The nanobody in this run covered a short helix on a PilZ domain-containing protein from Sphingomonadales, along with the loops on either side of it, a nearby loop and strand, and part of the N-terminal tail. Nothing was measured in a lab: every structure and outcome was computed.

Target sequence: MNAVFYSRPATPQRQREGERKSVRMIASIRERSATAHDAVISDLSRTGCRVSNIFLRAGNPIWVRFGHLAPIESRVIWARSDIAGIRFEHPLHPAVLDHITNRVAR

Starting nanobody: QVQLVESGGGLVQPGGSLRLSCAASGFTFSNYLMNWYRQVPGQGLEWVTSIDDEGDTSYADSVKGRFTVSRDNPKSTVSLQMNSLKPEDTGVYYCMAIDMRNLDVYHWGQGTQVTVSS

Backbone model:
């Protein structure tokens, strides 16, 4: 039997780092030394998201947890009432973003 | 020491089925998001499907309803059942593993060829 080896692919970079997807999903958000609260996530990209139904303060570090993934270190960029703009400290891998946004309901 | 080895590729006629398998070693398989990618001739690398540690699945629109991903943690394997295959599904299929605790890309497989042709 002949083994066929293909060149290992580079990480897919088809998604632009700041490209936002219009989504509506729940994630768990925790501030330092506080309990986690569910919030509504929208405008999700590899670098950040918009959150609503939660009161946050601009400048604060937060941890955003999508499902059972590790908490994602993030920072509140702006906040107004129960809406905030969030930047992830490290961009998400494209596969992680695809998984989060394309999950099949069970 | 990490290895991901895909198998099950081959030549099949349109409308046919194939089942791909990816055998993993050298890491704690149950903690990883397992992914299938494909490289289609004339196109770039395309995400196909993922399955996480709790069994939640996700699919690209182009394969939804035709492909089913599954995992067997005791055997450290992930499988891709491909039904209703089309010529557009022709490509090299790779499995890829991401550590769910730090979300870095650690491991790509070697690839297996799938050819859908009359």
């Amino acid at each position: 039997m002949n083994a066929v080896f293909y060149s290992r692919p580079a990480t897919p970079q088809r998604q632009r780092e700041g490209e936002r997807k219009s989504v509506r999903m729940i994630a768990s958000i925790r501030e330092r030394s506080a309990t986690a609260h569910d919030a509504v996530i929208s405008d999700l990209s590899r670098t950040g998201c918009r959150v609503s139904n939660i009161f946050l303060r601009a400048g604060n570090p937060i941890w955003v947890r999508f499902g059972h993934l590790a908490p994602i270190e993030s920072r509140v960029i702006w906040a107004r009432s129960d809406i905030a703009g969030i930047r992830f400290e490290h961009p998400l891998h494209p596969a992680v973003l695809d998984h989060i946004t394309n999950r099949v309901a069970r | 020491q990490v290895q991901l080895v895909e198998s099950g590729g081959g030549l099949v006629q349109p409308g046919g089925s194939l089942r791909l398998s990816c055998a993993a070693s050298g890491f704690t398989f149950s903690n990883y998001l397992m992914n299938w990618y494909r490289q289609v001739p004339g196109q770039g690398l395309e995400w196909v499907t993922s399955i996480d540690d709790e069994g939640d699945t996700s699919y690209a629109d182009s394969v939804k309803g035709r492909f089913t991903v599954s995992r067997d943690n005791p055997k450290s394997t992930v499988s891709l059942q491909m039904n209703s295959l089309k010529p557009e599904d022709t490509g090299v299929y790779y499995c890829m593993a991401i550590d769910m605790r730090n979300l870095d890309v650690y491991h790509w497989g070697q690839g297996t060829q799938v050819t859908v042709s009359s």

Numbering runs sequentially along each chain, without an antibody scheme. Mutations were always in the binder, and the residues they are said to touch are the target's. The target helix carried Ala95, Val96, Asp98 and His99. Each variant was built on the current lead, initially the starting nanobody, and compared with it.

## Variant 1: positions 52, 98 and 103

Aspartate 52 to glutamate in CDR2 came with isoleucine 98 to threonine and leucine 103 to tryptophan in CDR3. Asp52 had hydrogen-bonded to His99, Ile98 had rested on His93 and Val96, and Leu103 on Ile72. With these mutations, predicted binding weakened sharply. No reliable complex emerged. A longer acid, a lost hydrophobic contact or a bulky ring could each have been responsible.

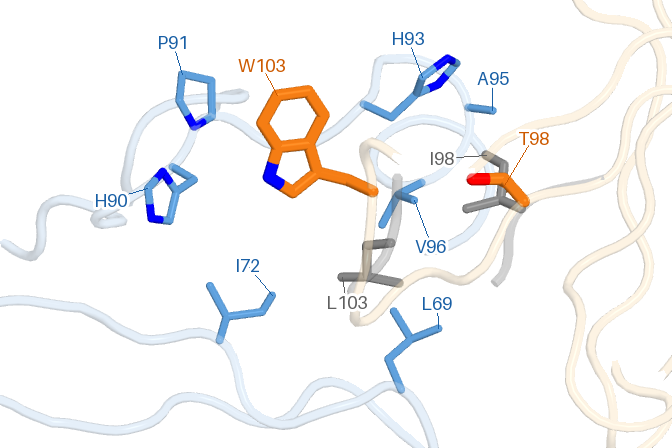
Leucine 103 to tryptophan and isoleucine 98 to threonine, overlaid on the earlier pose near target Ile72, His93 and Val96, with old side chains gray, new ones orange and target residues blue. Each close-up shows one of several predicted models, with close polar atoms joined by dashes; the text follows the consensus of the predictions, so the two can differ.

## Variant 2: positions 35 and 55

Asparagine 35 to glutamine in CDR1 was paired with glycine 55 to aspartate in CDR2. The old residues had only grazed Ala95 and Arg106, respectively. The pair greatly weakened predicted affinity, leaving the binder's placement uncertain. Such light contacts did not explain the loss, though the glycine may have been needed for the CDR2 turn.

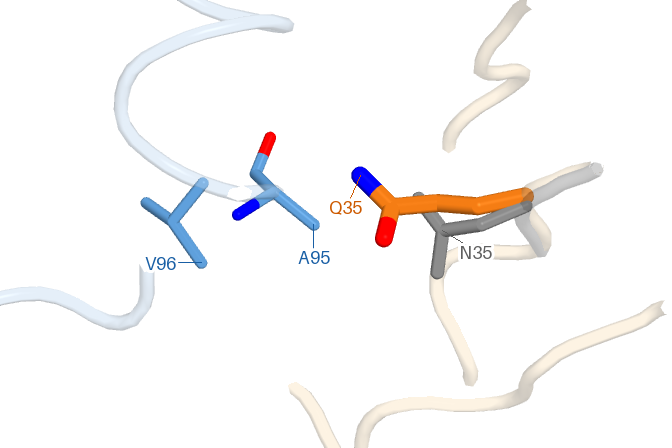
Asparagine 35 to glutamine, overlaid on the earlier pose beside target Ala95 and Val96.

## Variant 3: position 103

The only mutation was leucine 103 to glutamine, replacing the side chain that lay against Ile72. In the prediction, this binder outperformed the starting design and became the current lead.

Gln103 left Ile72 to lie along Leu92, His93 and Val96, and it hydrogen-bonded to the His93 backbone. The binder's Met100 also gained contact with Val96. Glutamine can pack with its stem while its amide bonds to exposed backbone, which leucine cannot do, and this probably anchored CDR3 beside the helix.

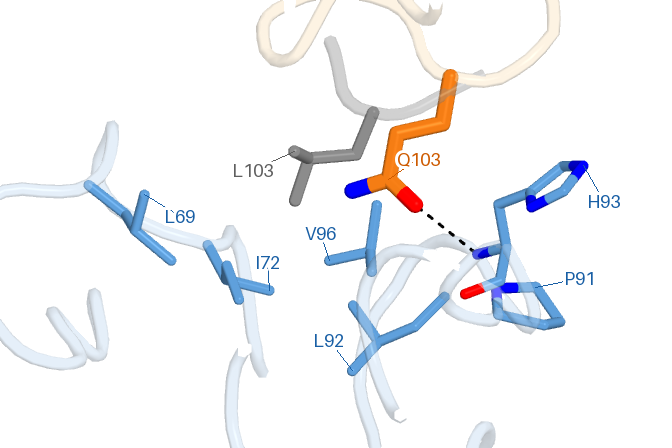
Leucine 103 to glutamine among target Ile72, Leu92, His93 and Val96.

## Variant 4: positions 58, 98 and 103

This variant combined serine 58 to asparagine, isoleucine 98 to valine and glutamine 103 to leucine. Ser58 had hydrogen-bonded to His99 and touched Asn102, Ile98 had covered His93 and Val96, and Gln103 had held the His93 backbone. The modelled interaction lost much of its strength against the current lead, and no dependable pose was found. Undoing the glutamine likely contributed, but the other two mutations could not be judged separately.

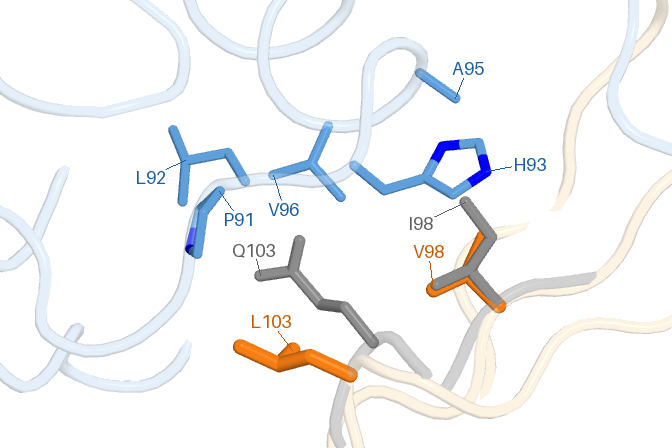
Glutamine 103 to leucine and isoleucine 98 to valine, overlaid on the earlier pose near target Leu92, His93 and Val96.

## Variant 5: positions 100, 103 and 104

CDR3 received methionine 100 to leucine, glutamine 103 to leucine and aspartate 104 to threonine. Met100 had spanned Leu69 and Val96, Gln103 had bonded to the His93 backbone, and Asp104 had no lasting contact. Against the target, these made for a far worse predicted binder.

Leu100 reached only Leu69, Leu103 returned to Ile72, and Thr104 found no steady partner. Losing the hydrogen bond and two contacts with Val96 plausibly loosened the loop's grip on the helix.

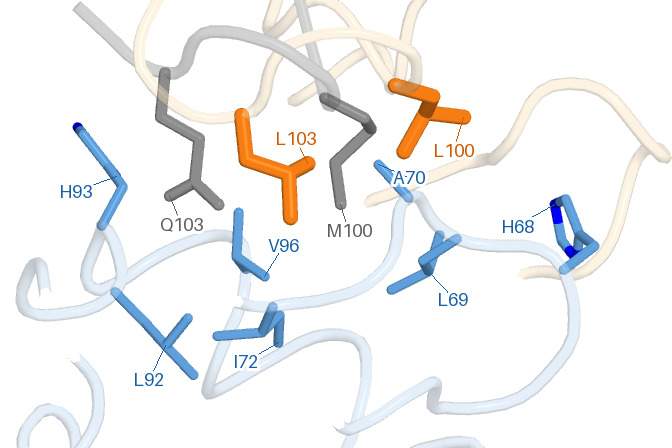
Glutamine 103 to leucine and methionine 100 to leucine near target Leu69, Ile72, His93 and Val96.

## Variant 6: position 33

Leucine 33 to tyrosine changed a CDR1 residue seated on Val96 and His99. With tyrosine there, predicted binding fell steeply. The complex could not be modelled with confidence, and the likeliest reason was that the ring did not fit the space leucine had filled against the helix.

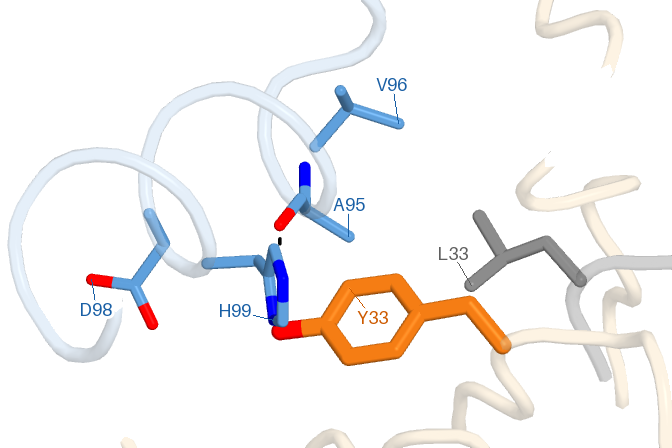
Leucine 33 to tyrosine facing target Val96 and His99.

## Variant 7: positions 52 and 55

Aspartate 52 to asparagine accompanied glycine 55 to aspartate. In the current lead, Asp52 had touched Leu69 and hydrogen-bonded to His99, while Gly55 had skimmed Arg106. Computed affinity was much weaker, with no convincing pose. A neutral amide may be a poorer partner for histidine than a carboxylate, but the glycine mutation, shared with variant 2, was an equal suspect.

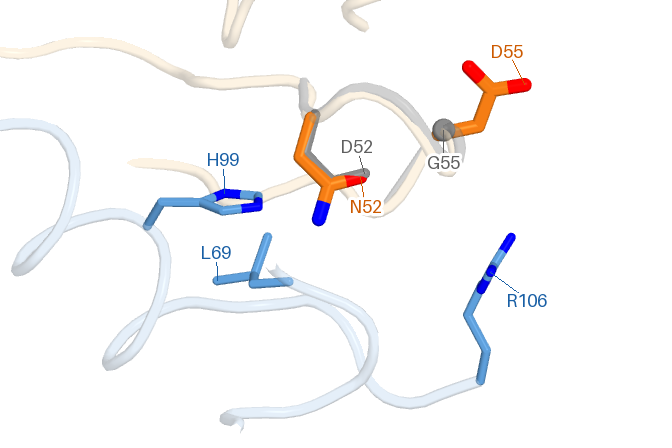
Aspartate 52 to asparagine and glycine 55 to aspartate, overlaid on the earlier pose near target Leu69, His99 and Arg106.

## Variant 8: positions 54 and 58

CDR2 took glutamate 54 to tyrosine and serine 58 to alanine. Glu54 had leaned on His68, and Ser58 had contacted His99 and Asn102, hydrogen-bonding to the former. This binder was predicted to outperform the current lead, and both mutations were carried forward.

Tyr54 lay against His68 and Arg106, while Ala58 fitted against His99, Asn102 and Arg103. The binder's Ser50 picked up a hydrogen bond to His99, apparently making up for the lost hydroxyl. An aromatic ring can stack on histidine and arginine, and a methyl suits a close fit, but either mutation might have driven the gain.

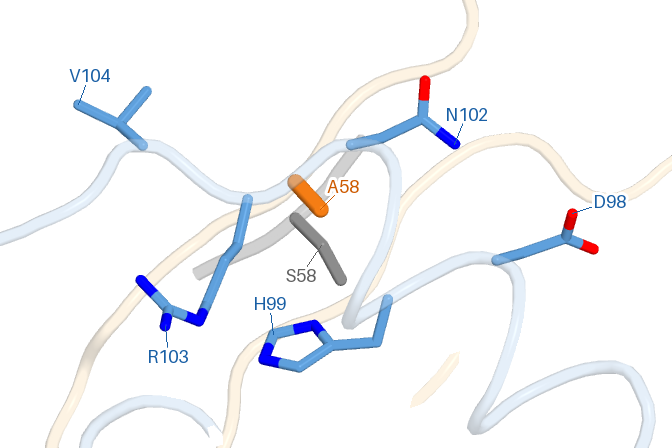
Serine 58 to alanine beside target His99, Asn102 and Arg103.

## Variant 9: positions 54 and 58

Tyrosine 54 to aspartate and alanine 58 to glycine shrank the residues that had touched His68 and Arg106, and His99, Asn102 and Arg103, respectively. The computed interaction lost strength against the current lead. Asp54 kept only His68, and Gly58 hardly reached its three neighbours. The binder's Met96 gained contact with His93, which seemingly did not offset the thinner packing.

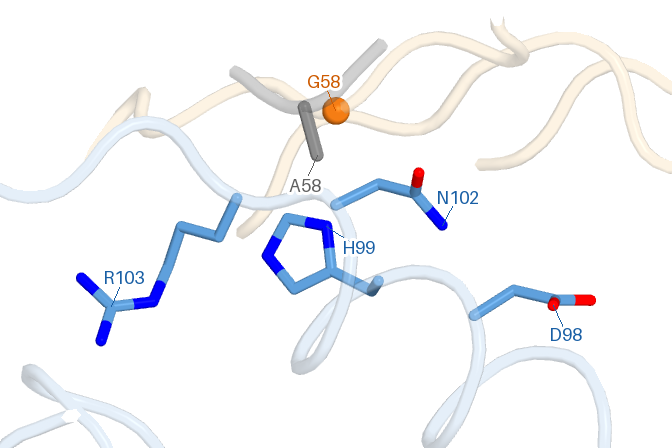
Alanine 58 to glycine beside target His99, Asn102 and Arg103.

## Variant 10: positions 50 and 58

Serine 50 to tyrosine was combined with alanine 58 to valine. Both old residues had pressed on His99, Ser50 with a hydrogen bond. These made for a much worse predicted binder, with no trustworthy docking. Two larger side chains probably crowded the histidine, and the serine's bond was removed as well.

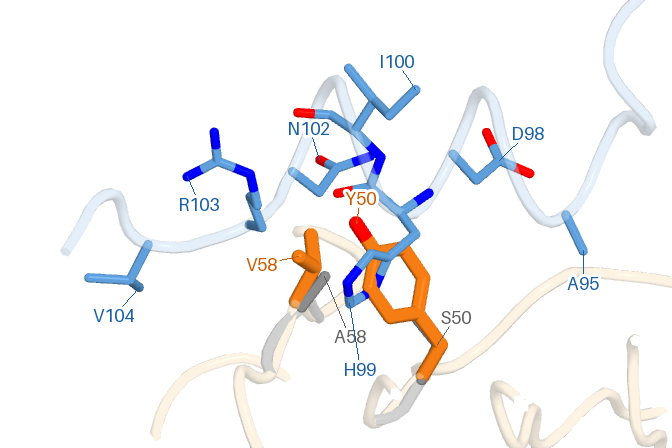
Serine 50 to tyrosine and alanine 58 to valine, overlaid on the earlier pose around target His99 and Asn102.

## Variant 11: position 106

Tyrosine 106 to arginine replaced a CDR3 ring resting on His93. With this mutation, predicted binding held about steady, and the tyrosine was kept. The new arginine also lay on His93, although the binder's Leu45 lost contact with Pro12. A long side chain with a flat end could apparently stand in for the ring.

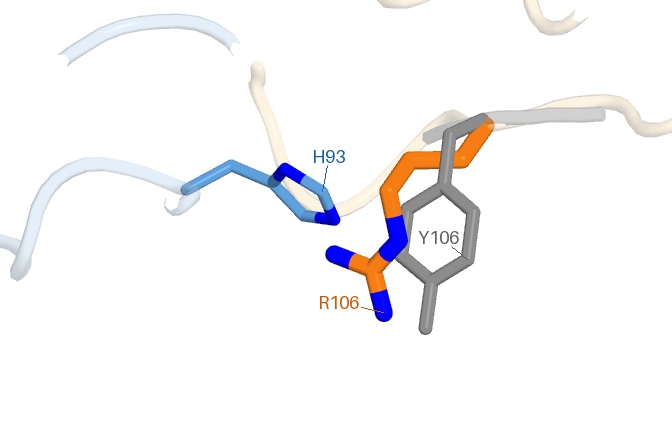
Tyrosine 106 to arginine beside target His93, with the old binder overlaid on the new pose.

## Variant 12: positions 54 and 58

Tyrosine 54 to phenylalanine came with alanine 58 to glutamate. The tyrosine had contacted His68 and Arg106, and the alanine His99, Asn102 and Arg103. Predicted affinity dropped heavily, and the pose became unreliable. Phenylalanine removed only a hydroxyl, so the likelier cause was a long acid in a tight site near the target's Asp98, though it was not tested alone.

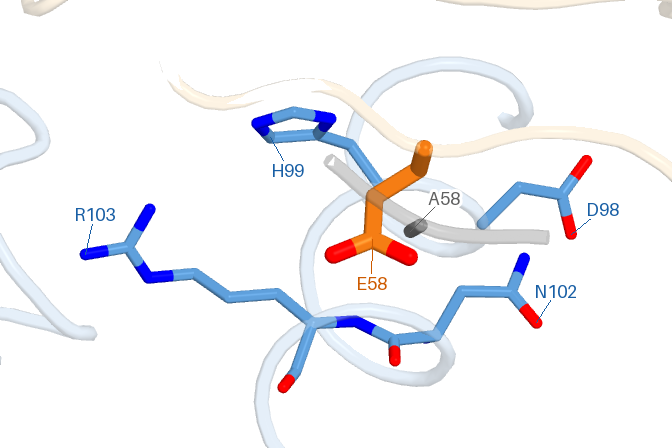
Alanine 58 to glutamate near target Asp98, His99, Asn102 and Arg103.

## Variant 13: position 103

Glutamine 103 to tyrosine replaced the residue that had run along Leu92, His93 and Val96 and bonded to the His93 backbone. As modelled, the binder underperformed the current lead.

Tyr103 bonded to the Ala70 backbone instead and touched Ile72 and Val96. The binder's Met100 lost Val96, and its Leu45 lost Pro12. Like leucine, tyrosine lay toward Ile72, which suggested that the location of glutamine's hydrogen bond mattered more than simply having one.

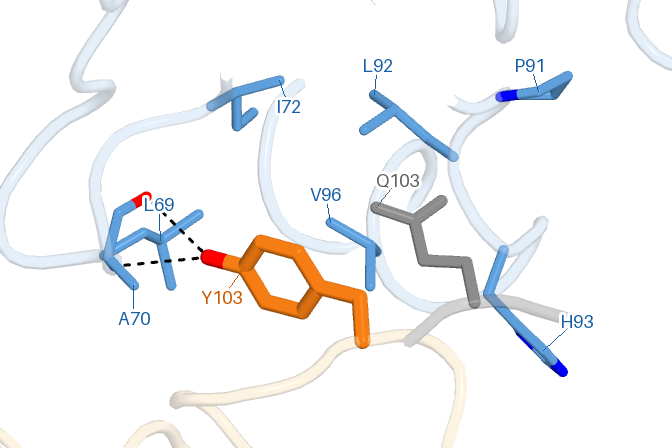
Glutamine 103 to tyrosine among target Ala70, Ile72, His93 and Val96.

## Variant 14: positions 33, 51 and 54

The mutations were leucine 33 to aspartate, isoleucine 51 to valine and tyrosine 54 to methionine. Leu33 had covered Val96 and His99, Ile51 had brushed His99, and Tyr54 had met His68 and Arg106. The predicted interaction was far weaker than the current lead's and had no well-defined arrangement. Burying a charge against Val96 was a plausible cause, although three simultaneous mutations left that unproven.

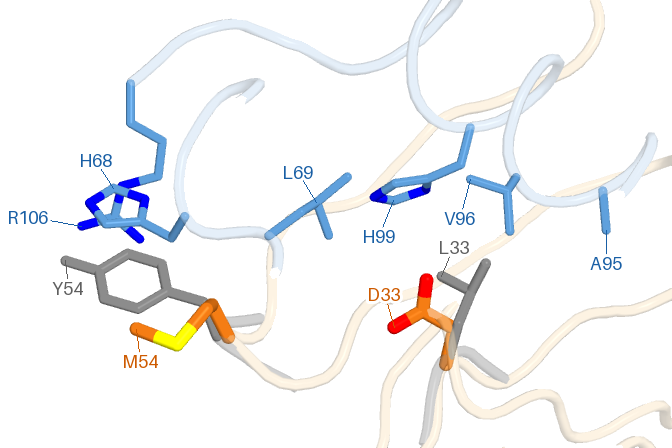
Leucine 33 to aspartate and tyrosine 54 to methionine, overlaid on the earlier pose near target His68, Val96, His99 and Arg106.

## Variant 15: positions 58 and 106

Alanine 58 to threonine was paired with tyrosine 106 to alanine. Ala58 had sat against His99, Asn102 and Arg103, and Tyr106 against His93. Together they made for a worse predicted binder.

Thr58 kept all three contacts and hydrogen-bonded to His99, but the binder's Ser50 lost its own bond to that histidine. Ala106 scarcely reached His93. One hydrogen bond had merely replaced another, so the lost cover on His93 may have tipped the balance.

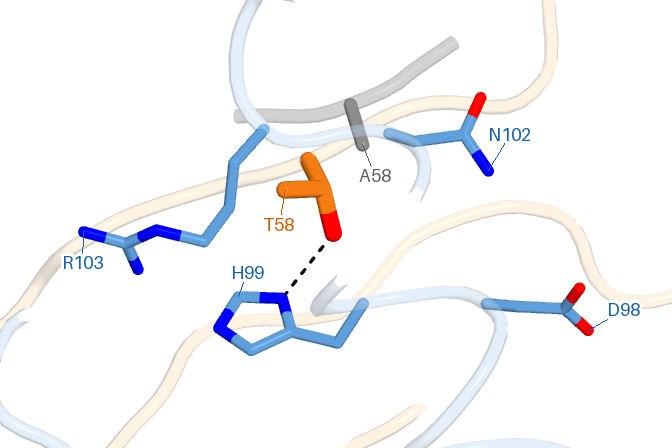
Alanine 58 to threonine beside target His99, Asn102 and Arg103.

## Variant 16: positions 31, 57 and 59

This variant carried asparagine 31 to glycine, threonine 57 to alanine and tyrosine 59 to alanine. Asn31 had no stable contact, Thr57 had paired backbone to backbone with Val104, and Tyr59 had only just reached Asn102. With these mutations, predicted binding improved, and all three entered the current lead.

Gly31 remained without a steady contact. Ala57 kept the Val104 bond, and Ala59 added a backbone-to-backbone bond with Asn102. The binder's Trp47 gained contact with Ala95, and its Asp56 hydrogen-bonded to His68. Smaller side chains may have let CDR2 settle closer to the target's main chain, though no single mutation could be credited.

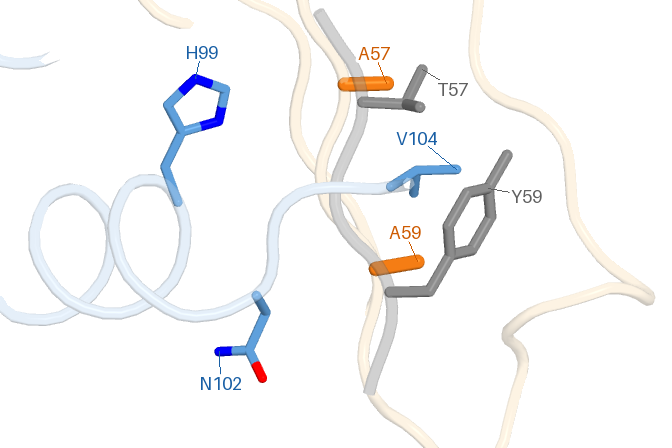
Threonine 57 to alanine and tyrosine 59 to alanine alongside target Asn102 and Val104.

## Variant 17: position 100

Methionine 100 to tryptophan enlarged the residue bridging Leu69 and Val96. This weakened predicted affinity for the target.

Trp100 kept both contacts and added Ala70 and Ile72, and the binder's Gln103 gained packing against His93. However, the binder's Ile98 lost Val96 and its Trp47 lost Ala95. The rigid ring seemed to win contacts at the edge by easing its neighbours off the helix.

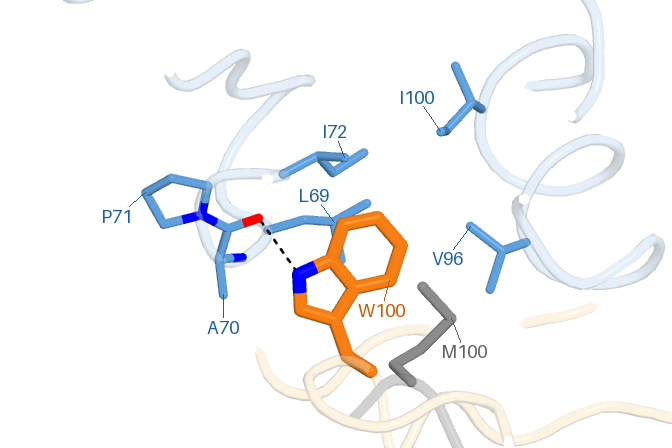
Methionine 100 to tryptophan among target Leu69, Ala70, Ile72 and Val96.

## What the predictions favored

The best design was variant 16, which had a confidently modelled interface and was predicted to bind far better than the start. It carried glutamine at 103, tyrosine at 54, glycine at 31 and alanines at 57, 58 and 59.

Final nanobody: QVQLVESGGGLVQPGGSLRLSCAASGFTFSGYLMNWYRQVPGQGLEWVTSIDDYGDAAAADSVKGRFTVSRDNPKSTVSLQMNSLKPEDTGVYYCMAIDMRNQDVYHWGQGTQVTVSS

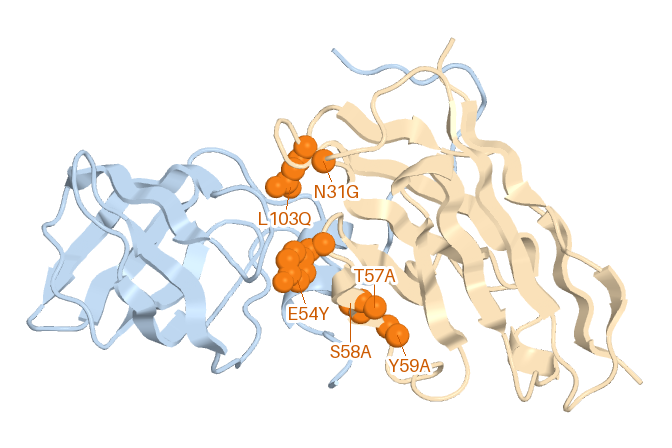
The final complex, with the target pale blue, the binder pale orange and side chains that differ from the start as orange spheres.

The predictions favored a close fit around the target's Val96 and His99. Binder Leu33, Ile98 and Met100 supplied medium-sized hydrophobic side chains against Val96, while the small polar Ser50 and Asp52 hydrogen-bonded to His99. Glutamine was the preferred residue at binder position 103, bonding to the His93 backbone, and position 106 accepted either tyrosine or arginine against His93.

In CDR2, the favored design had alanines at 57 to 59, with backbone bonds to the target's Asn102 and Val104. Binder Tyr54 rested on His68, and Asp56 bonded to His68 and formed a salt bridge with the target's Arg103. Framework Tyr37, Leu45, Trp47 and Trp108 provided broad nonpolar cover for the helix and the N-terminal tail.

The clearest things to avoid, each tested alone, were tyrosine at binder position 33, tryptophan at 100, and leucine or tyrosine at 103. Anything larger than serine at 50 or 58, substitutions at 52 or 98, and aspartate at 55 appeared only in combinations predicted to bind worse, so those were weaker warnings.